Antibody Fv optimization against YlmC/YmxH family sporulation protein

Target, YlmC/YmxH family sporulation protein (Bacillota), numbered from 1: MTYTFQELRSKEVIHVGDGERLGFISNLELDAVTGRVISISVPGGYKAFGLLGKEPDRVIPWEKIKKIGDDLVIVENLHKS

Starting antibody Fv, each chain numbered sequentially from 1: VH: EVQLVESGGVLVKPGGSLKLSCAASGFTFSDSYMSWVRQTPEKRLEWVATITPDGSNTYYTDDVKGRFTVSRDNARNNLFLQMSHLRSEDTGIYYCSRSLGIFFVDFWGRGTTLTVSS VL: DIQMTQSPTSLSVSVGETVTITCRISENKEGIVAWYQQKEGKSPQLLVYADKFLEDGVPSRFSGSGSGTQYSLKINSLQSEDFGNYYCQHIGPSSTTFGGGTKVEIK

All structures here are computed, and each effect was judged by comparing how a structure prediction model rated the interfaces; nothing was measured.

Step 1. With light-chain Ile32 to Phe in place, the binder appeared to underperform the template, at this point the starting antibody, in predicted binding. The template was kept. Ile32 sits in CDR-L1, where it packed against target Val16 and Gly19. Phe32 touched the same two residues, so the contact list does not show what went wrong. A larger, flat aromatic ring may simply suit this spot less well than a compact aliphatic side chain. The heavy-chain Gly101 backbone hydrogen bond to target Asn77 also disappeared.

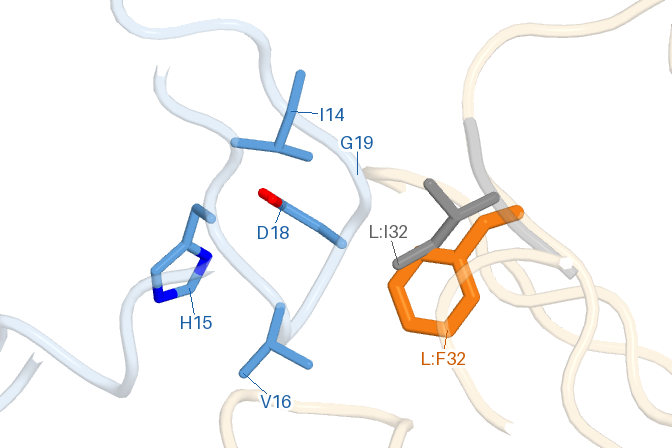
Light-chain Ile32 to Phe, with the old side chain in gray, the new one in orange and target residues, including Val16 and Gly19, in blue. The close-ups each come from a single predicted structure, whose polar contacts are dashed; the text counts only contacts that most of the models share.

Step 2. Seemingly, the light-chain Ile32 to Val variant's predicted affinity for the target, compared with that of the template, was about the same. The template stayed as it was. Val32 still packed on target Gly19 but no longer on Val16, and the Gly101 bond to Asn77 was lost here too. That bond therefore looks like a poor explanation for the drop in step 1. Valine is slightly smaller than isoleucine but equally greasy and branched, which may be why the change was tolerated.

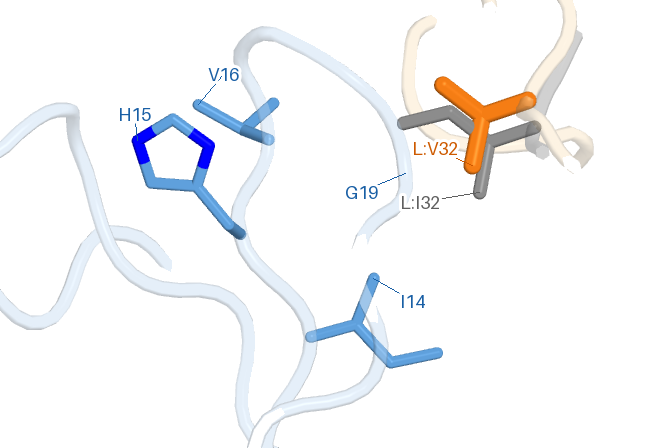
Light-chain Ile32 to Val, shown with target Val16 and Gly19.

Step 3. Relative to the template, the combination of light-chain Glu30 to Lys, Asp51 to Asn and Gly92 to Ser probably bound about the same, and it was not carried forward. Glu30, in CDR-L1, had made a side-chain hydrogen bond to the backbone of target Arg21; Lys30 kept only slight contact with Gly19 and Arg21. Residue 51 in CDR-L2 had no steady target contact before or after, and residue 92 in CDR-L3 only grazed Asp18. Light-chain Pro93 gained packing on target Glu20, while heavy-chain Tyr33 and Leu100 lost contacts. These gains and losses may have roughly cancelled.

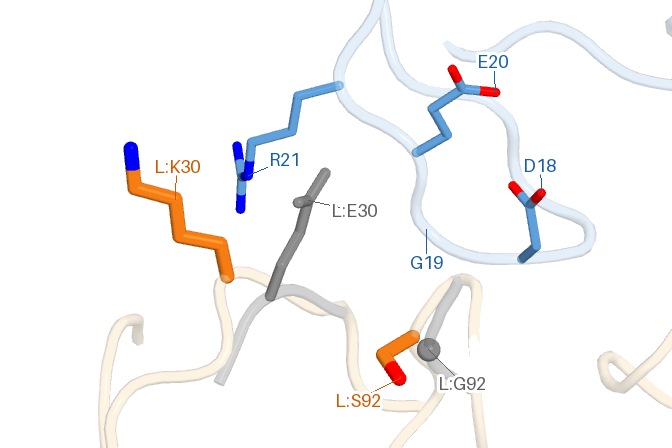
Light-chain Glu30 to Lys and Gly92 to Ser, shown with target Asp18, Gly19, Glu20 and Arg21.

Step 4. Our calculations indicated that heavy-chain Tyr59 to Leu and Gly101 to Ser, together with light-chain Ile32 to Ala, strongly disfavored complex formation with the target. The template was retained. Tyr59, in CDR-H2, had no steady target contact, whereas Gly101 in CDR-H3 bonded through its backbone to target Asn77 and Ile32 packed on Val16 and Gly19. The model could not place the new complex reliably, so its contacts cannot be read. Alanine offers much less greasy surface than isoleucine, a possible factor, but the three mutations were never separated.

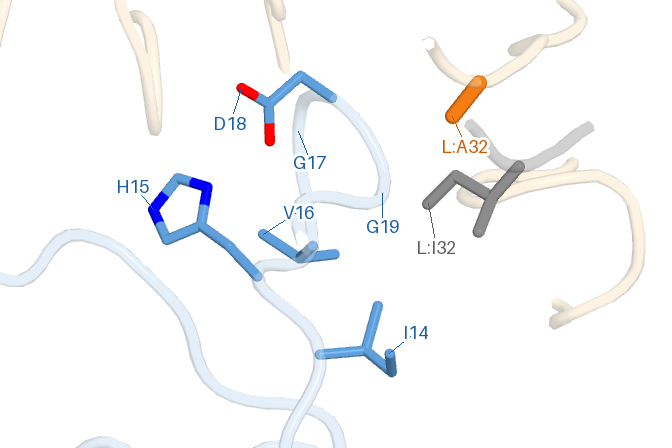
Light-chain Ile32 to Ala, shown with target residues including Val16 and Gly19.

Step 5. The predicted affinity of the variant with light-chain Glu30 to Lys, Lys52 to Tyr and Gly92 to Ser probably rose above the template, and all three mutations were carried forward. Lys52, in CDR-L2, had formed a salt bridge with target Asp71. Tyr52 gave that up but packed on Gly69 and Leu72, and its side chain hydrogen-bonded to Asp71 and to the backbones of Asp70 and Asp71. Lys30 packed on Arg21 and bonded to it through its backbone. Since Lys30 and Ser92 had brought no gain in step 3, alongside Asn51, Tyr52 is the likeliest contributor: it combines an aromatic ring with a polar hydroxyl.

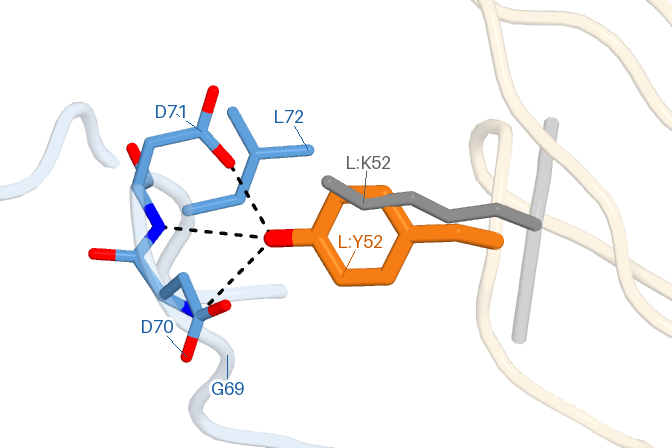
Light-chain Lys52 to Tyr, shown with target Gly69, Asp70, Asp71 and Leu72.

Step 6. With heavy-chain Phe103 to Trp and light-chain Tyr49 to His and Ser92 to Gly in place, the binder appeared to underperform the template by a wide margin in predicted binding, and the template was unchanged. Phe103, in CDR-H3, had shared a backbone-to-backbone hydrogen bond with target Gly17. Tyr49, a framework residue beside CDR-L2, had packed on Lys66 and Lys67. No dependable arrangement was predicted for the variant. Histidine is smaller and more polar than tyrosine and may cover the lysines less well, but the bulkier Trp103 could equally be to blame.

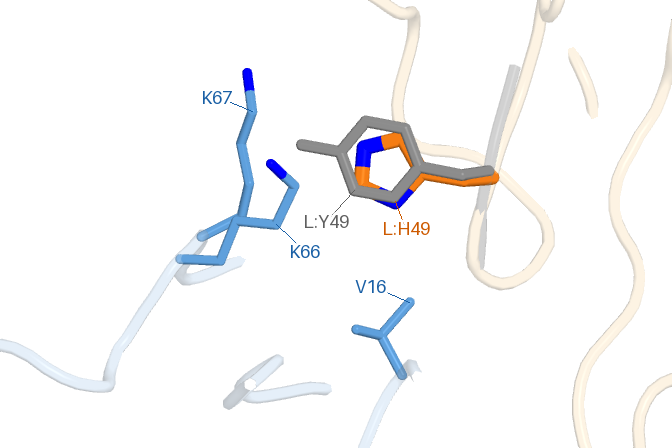
Light-chain Tyr49 to His, shown with target Val16, Lys66 and Lys67.

Step 7. Seemingly, the predicted affinity of the heavy-chain Tyr33 to Leu, light-chain Ile32 to Val and light-chain Asp56 to Ala variant, compared with that of the template, was lower. The template stayed in place. Tyr33, in CDR-H1, had packed on target His79, and Leu33 made no steady contact. Val32 kept Ile14 and Gly19 but lost Val16, and Ala56 in CDR-L2 lost a faint touch on Lys67. Val32 alone had been neutral on the earlier template, so suspicion falls more on the other two mutations. Leucine lacks tyrosine's aromatic ring, and alanine lacks aspartate's negative charge.

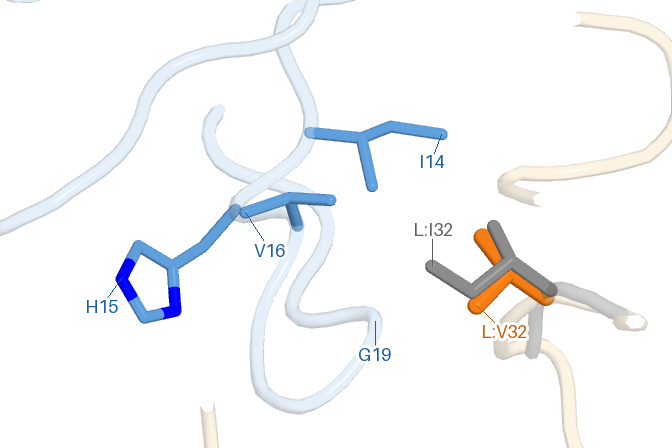
Light-chain Ile32 to Val in the step 7 variant, shown with target Ile14, Val16 and Gly19.

Step 8. Relative to the template, heavy-chain Gly101 to Asn with light-chain Lys30 to Trp and Tyr49 to Gln probably bound far worse, and none of the three was kept. Gly101 had only lightly touched target Gly17, Lys30 had packed on and backbone-bonded to Arg21, and Tyr49 had packed on Lys66 and Lys67. The predicted complex was too uncertain to show what replaced these contacts. Every mutation altered size or polarity considerably, and glutamine has no ring to lay against the lysines, but the individual effects remain unknown.

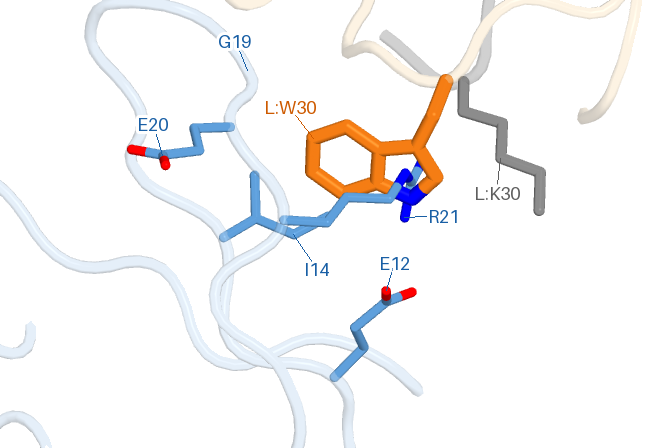
Light-chain Lys30 to Trp, laid onto the earlier design's pose, with target residues including Gly19, Glu20 and Arg21.

Step 9. Our calculations indicated that light-chain Tyr52 to Leu disfavored complex formation with the target, so Tyr52 remained in the template. This single mutation removed the packing on target Gly69 and Leu72 and every side-chain hydrogen bond to Asp70 and Asp71, leaving Leu52 without a steady contact. Neighboring light-chain Tyr49 and Phe53 also lost some packing. Leucine is greasy but cannot hydrogen-bond through its side chain, which probably makes it a poor partner for this acidic loop.

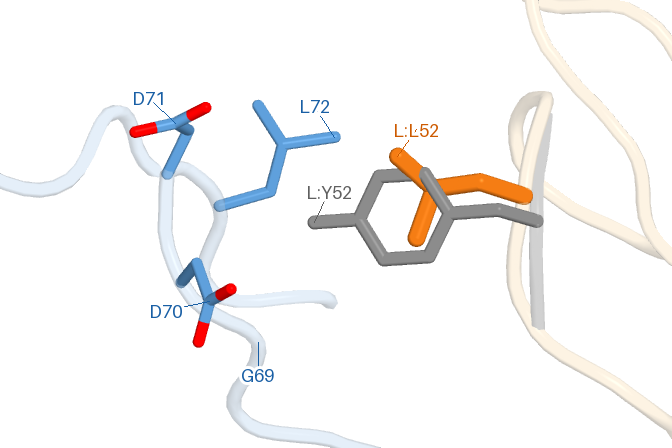
Light-chain Tyr52 to Leu, shown with target Gly69, Asp70, Asp71 and Leu72.

Step 10. The light-chain Pro93 to Thr variant's predicted affinity probably stayed about level with the template, which was left unchanged. Pro93, in CDR-L3, had packed on target Gly19 and Glu20. Thr93 kept Glu20, lost Gly19 and gained a backbone-to-backbone hydrogen bond with Asp18. The new polar contact may have done no more than offset the lost packing.

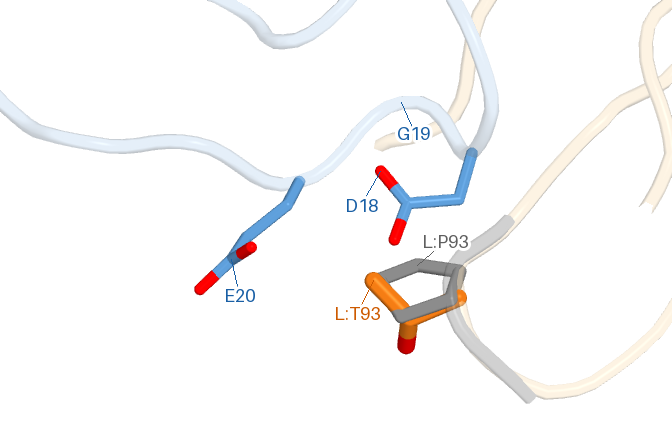
Light-chain Pro93 to Thr, shown with target Asp18, Gly19 and Glu20.

Step 11. With heavy-chain Phe104 to Leu in place, the binder appeared to outbind the template in the predictions, and Leu104 was carried forward. Phe104, in CDR-H3, had packed on target Val16 and Gly17 and shared a backbone-to-backbone hydrogen bond with Gly17. Leu104 kept that bond and the packing on Val16, while neighboring heavy-chain Phe103 began to pack on Asp18. The smaller aliphatic side chain probably fits more comfortably beside valine and glycine than the aromatic ring did.

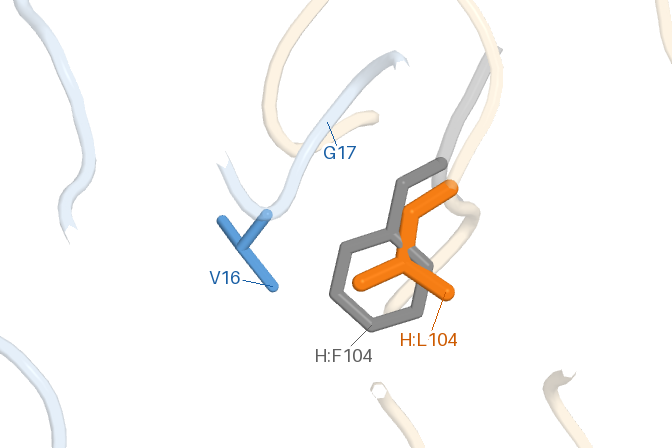
Heavy-chain Phe104 to Leu, shown with target Val16 and Gly17.

Step 12. Seemingly, the predicted affinity of the light-chain Gly31 to Ala, Ile32 to Phe and Asp51 to Thr variant, compared with that of the template, was lower, and the template was retained. The Gly31 backbone hydrogen bond to target Arg21 vanished. Phe32 reached Leu72 and Ile74 but gave up Val16, and Tyr52 lost its packing on Gly69 and its bonds to the backbones of Asp70 and Asp71. A new salt bridge between light-chain Glu55 and target Lys66 did not make up the difference. Phe32 had also fared worse alone in step 1, so its bulk may be part of the problem.

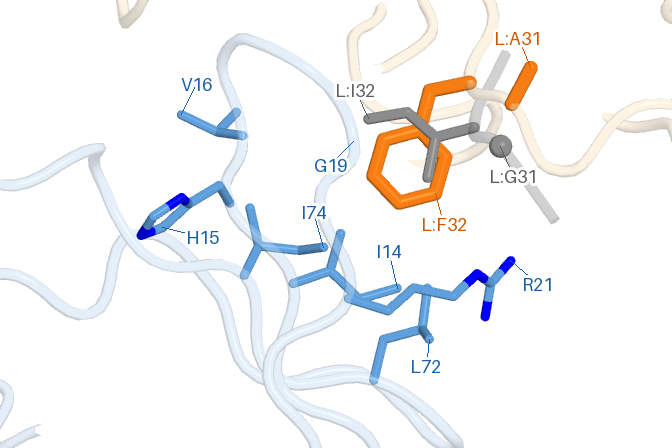
Light-chain Gly31 to Ala and Ile32 to Phe, shown with target residues including Val16, Arg21, Leu72 and Ile74.

Step 13. Relative to the template, heavy-chain Gly101 to Gln with light-chain Lys30 to Trp and Phe53 to Asp probably bound much worse, and the template did not change. Phe53, in CDR-L2, had packed across target Lys67, Ile68, Gly69, Leu72 and Ile74. Aspartate is small and charged, so it would be expected to cover that greasy patch poorly. Gly101 and Lys30 were also replaced, however, and with no trustworthy predicted complex the blame cannot be divided.

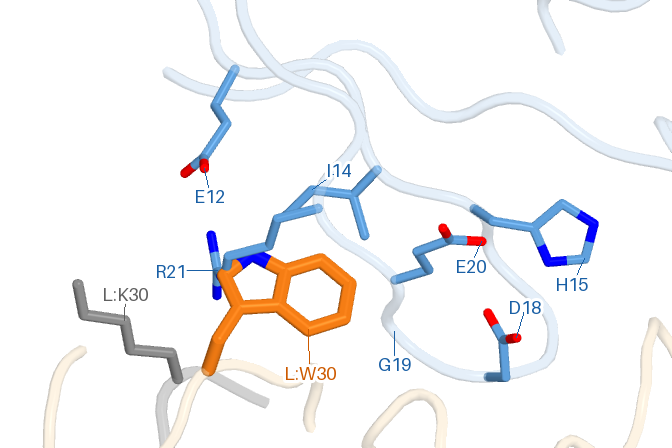
Light-chain Lys30 to Trp in the step 13 variant, laid onto the earlier design's pose, with target residues including Gly19, Glu20 and Arg21.

Step 14. Our calculations indicated that light-chain Ser95 to Leu was close to neutral toward complex formation with the target, and Ser95 stayed in the template. This CDR-L3 residue had no steady target contact as serine or as leucine. Extra greasy surface probably brings little where there is nothing for it to cover.

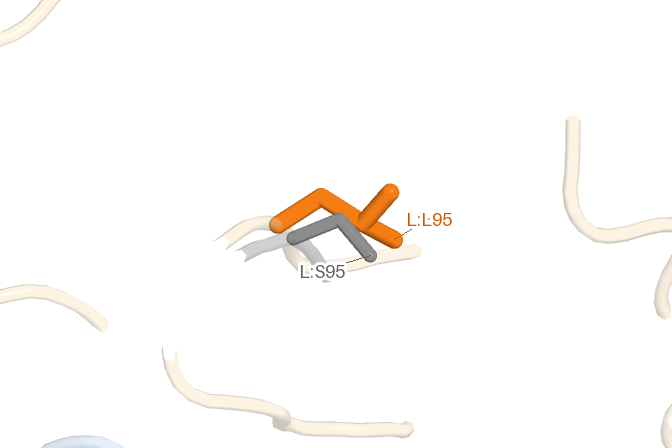
Light-chain Ser95 to Leu, with no target residue close enough to be drawn.

Step 15. The heavy-chain Asp54 to Gln variant's predicted affinity probably stayed about level with the template, and Asp54 was kept. Asp54, in CDR-H2, had no steady target contact. Gln54 packed on target Ser81 and shared a backbone-to-backbone hydrogen bond with it, while the side chains of heavy-chain Tyr33, Thr52 and Ser56 bonded to the backbone of His79 or Ser81. The contacts do not explain why so many additions brought no predicted gain. Ser81 is the last residue of the target sequence, and chain ends are often mobile, so bonds there may count for little.

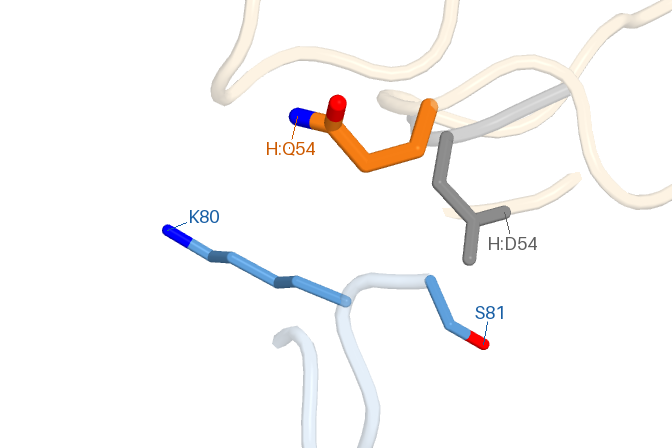
Heavy-chain Asp54 to Gln, shown with target Lys80 and Ser81.

Step 16. With light-chain Tyr49 to Thr, Tyr52 to Leu and Phe53 to Ile in place, the binder appeared to underperform the template severely in predicted binding, and the template was left alone. Tyr49 had packed on target Val16 and Lys66, Tyr52 had bonded with Asp70 and Asp71, and Phe53 had covered the patch from Lys67 to Ile74. No reliable complex was predicted. Leu52 had already been unfavorable alone, and here two aromatic neighbors were lost with Tyr52, which may have stripped away too much contact surface at once.

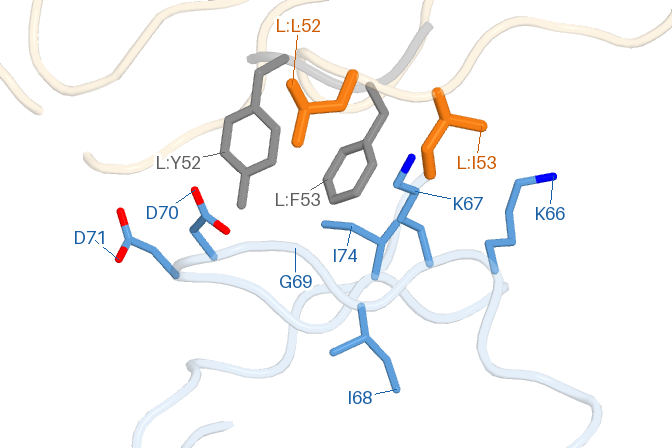
Light-chain Tyr52 to Leu and Phe53 to Ile, shown with target residues including Lys67, Ile68, Asp70, Asp71 and Ile74.

Step 17. Seemingly, the predicted affinity of the light-chain Lys29 to Ile, Tyr49 to Met and Asp51 to Asn variant, compared with that of the template, was higher, and all three mutations were carried forward. Met49 kept the packing on target Val16 and Lys66 and added Ile74. Residue 29, in CDR-L1, had no steady contact either way, and residue 51 still only brushed Leu72. Elsewhere, light-chain Asp56 formed a salt bridge with Lys67, and heavy-chain Leu100 packed on Lys66 and bonded backbone to backbone with Gly17. Methionine's greasy, flexible side chain may suit this spot, but the gain belongs to the set.

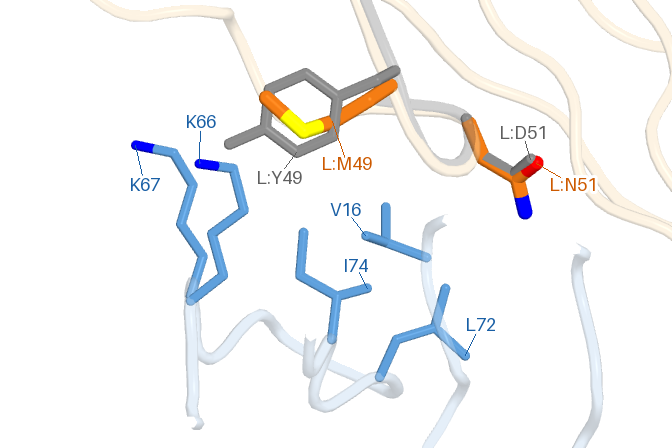
Light-chain Tyr49 to Met and Asp51 to Asn, shown with target Val16, Lys66, Leu72 and Ile74.

The template left after step 17 was the best design overall, predicted to bind far better than the starting antibody. It carried heavy-chain Phe104 to Leu and light-chain Lys29 to Ile, Glu30 to Lys, Tyr49 to Met, Asp51 to Asn, Lys52 to Tyr and Gly92 to Ser.

Final antibody Fv: VH: EVQLVESGGVLVKPGGSLKLSCAASGFTFSDSYMSWVRQTPEKRLEWVATITPDGSNTYYTDDVKGRFTVSRDNARNNLFLQMSHLRSEDTGIYYCSRSLGIFLVDFWGRGTTLTVSS VL: DIQMTQSPTSLSVSVGETVTITCRISENIKGIVAWYQQKEGKSPQLLVMANYFLEDGVPSRFSGSGSGTQYSLKINSLQSEDFGNYYCQHISPSSTTFGGGTKVEIK

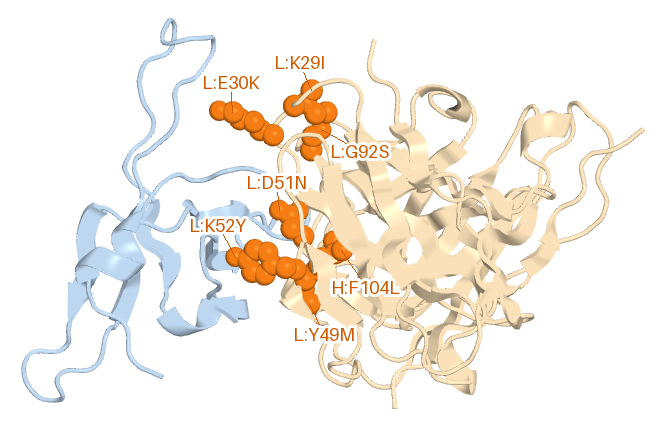
The whole final complex, with the target in pale blue, the binder in pale orange and the side chains that differ from the start as orange spheres.

What this target wants from a binder

The predictions favored a light chain that covers the target from Lys66 to Ile74 and a CDR-H3 that lies against the loop around Val16 and Gly17. Light-chain position 52 gave the clearest lesson: tyrosine, able both to pack and to hydrogen-bond, suited the loop at Asp70 and Asp71, and leucine did not. Position 53 appeared to need a large greasy residue such as phenylalanine, though its replacements were tested only in combinations. Position 49 seemed to favor methionine, with tyrosine workable; histidine, glutamine and threonine appeared only in sets that failed badly.

At light-chain position 32, the predictions favored a mid-sized branched aliphatic residue, isoleucine or valine, over phenylalanine; alanine is doubtful but was never isolated. In CDR-H3, leucine at position 104 was preferred to phenylalanine. Heavy-chain Gly101 and light-chain Lys30 are best left alone, since replacing either in the improved template coincided with severe losses, though never as a single mutation. Changes at light-chain position 95 or heavy-chain position 54 had little predicted effect, even when position 54 gained contacts at the end of the target chain. The number of contacts was therefore a weaker guide than their place and chemistry.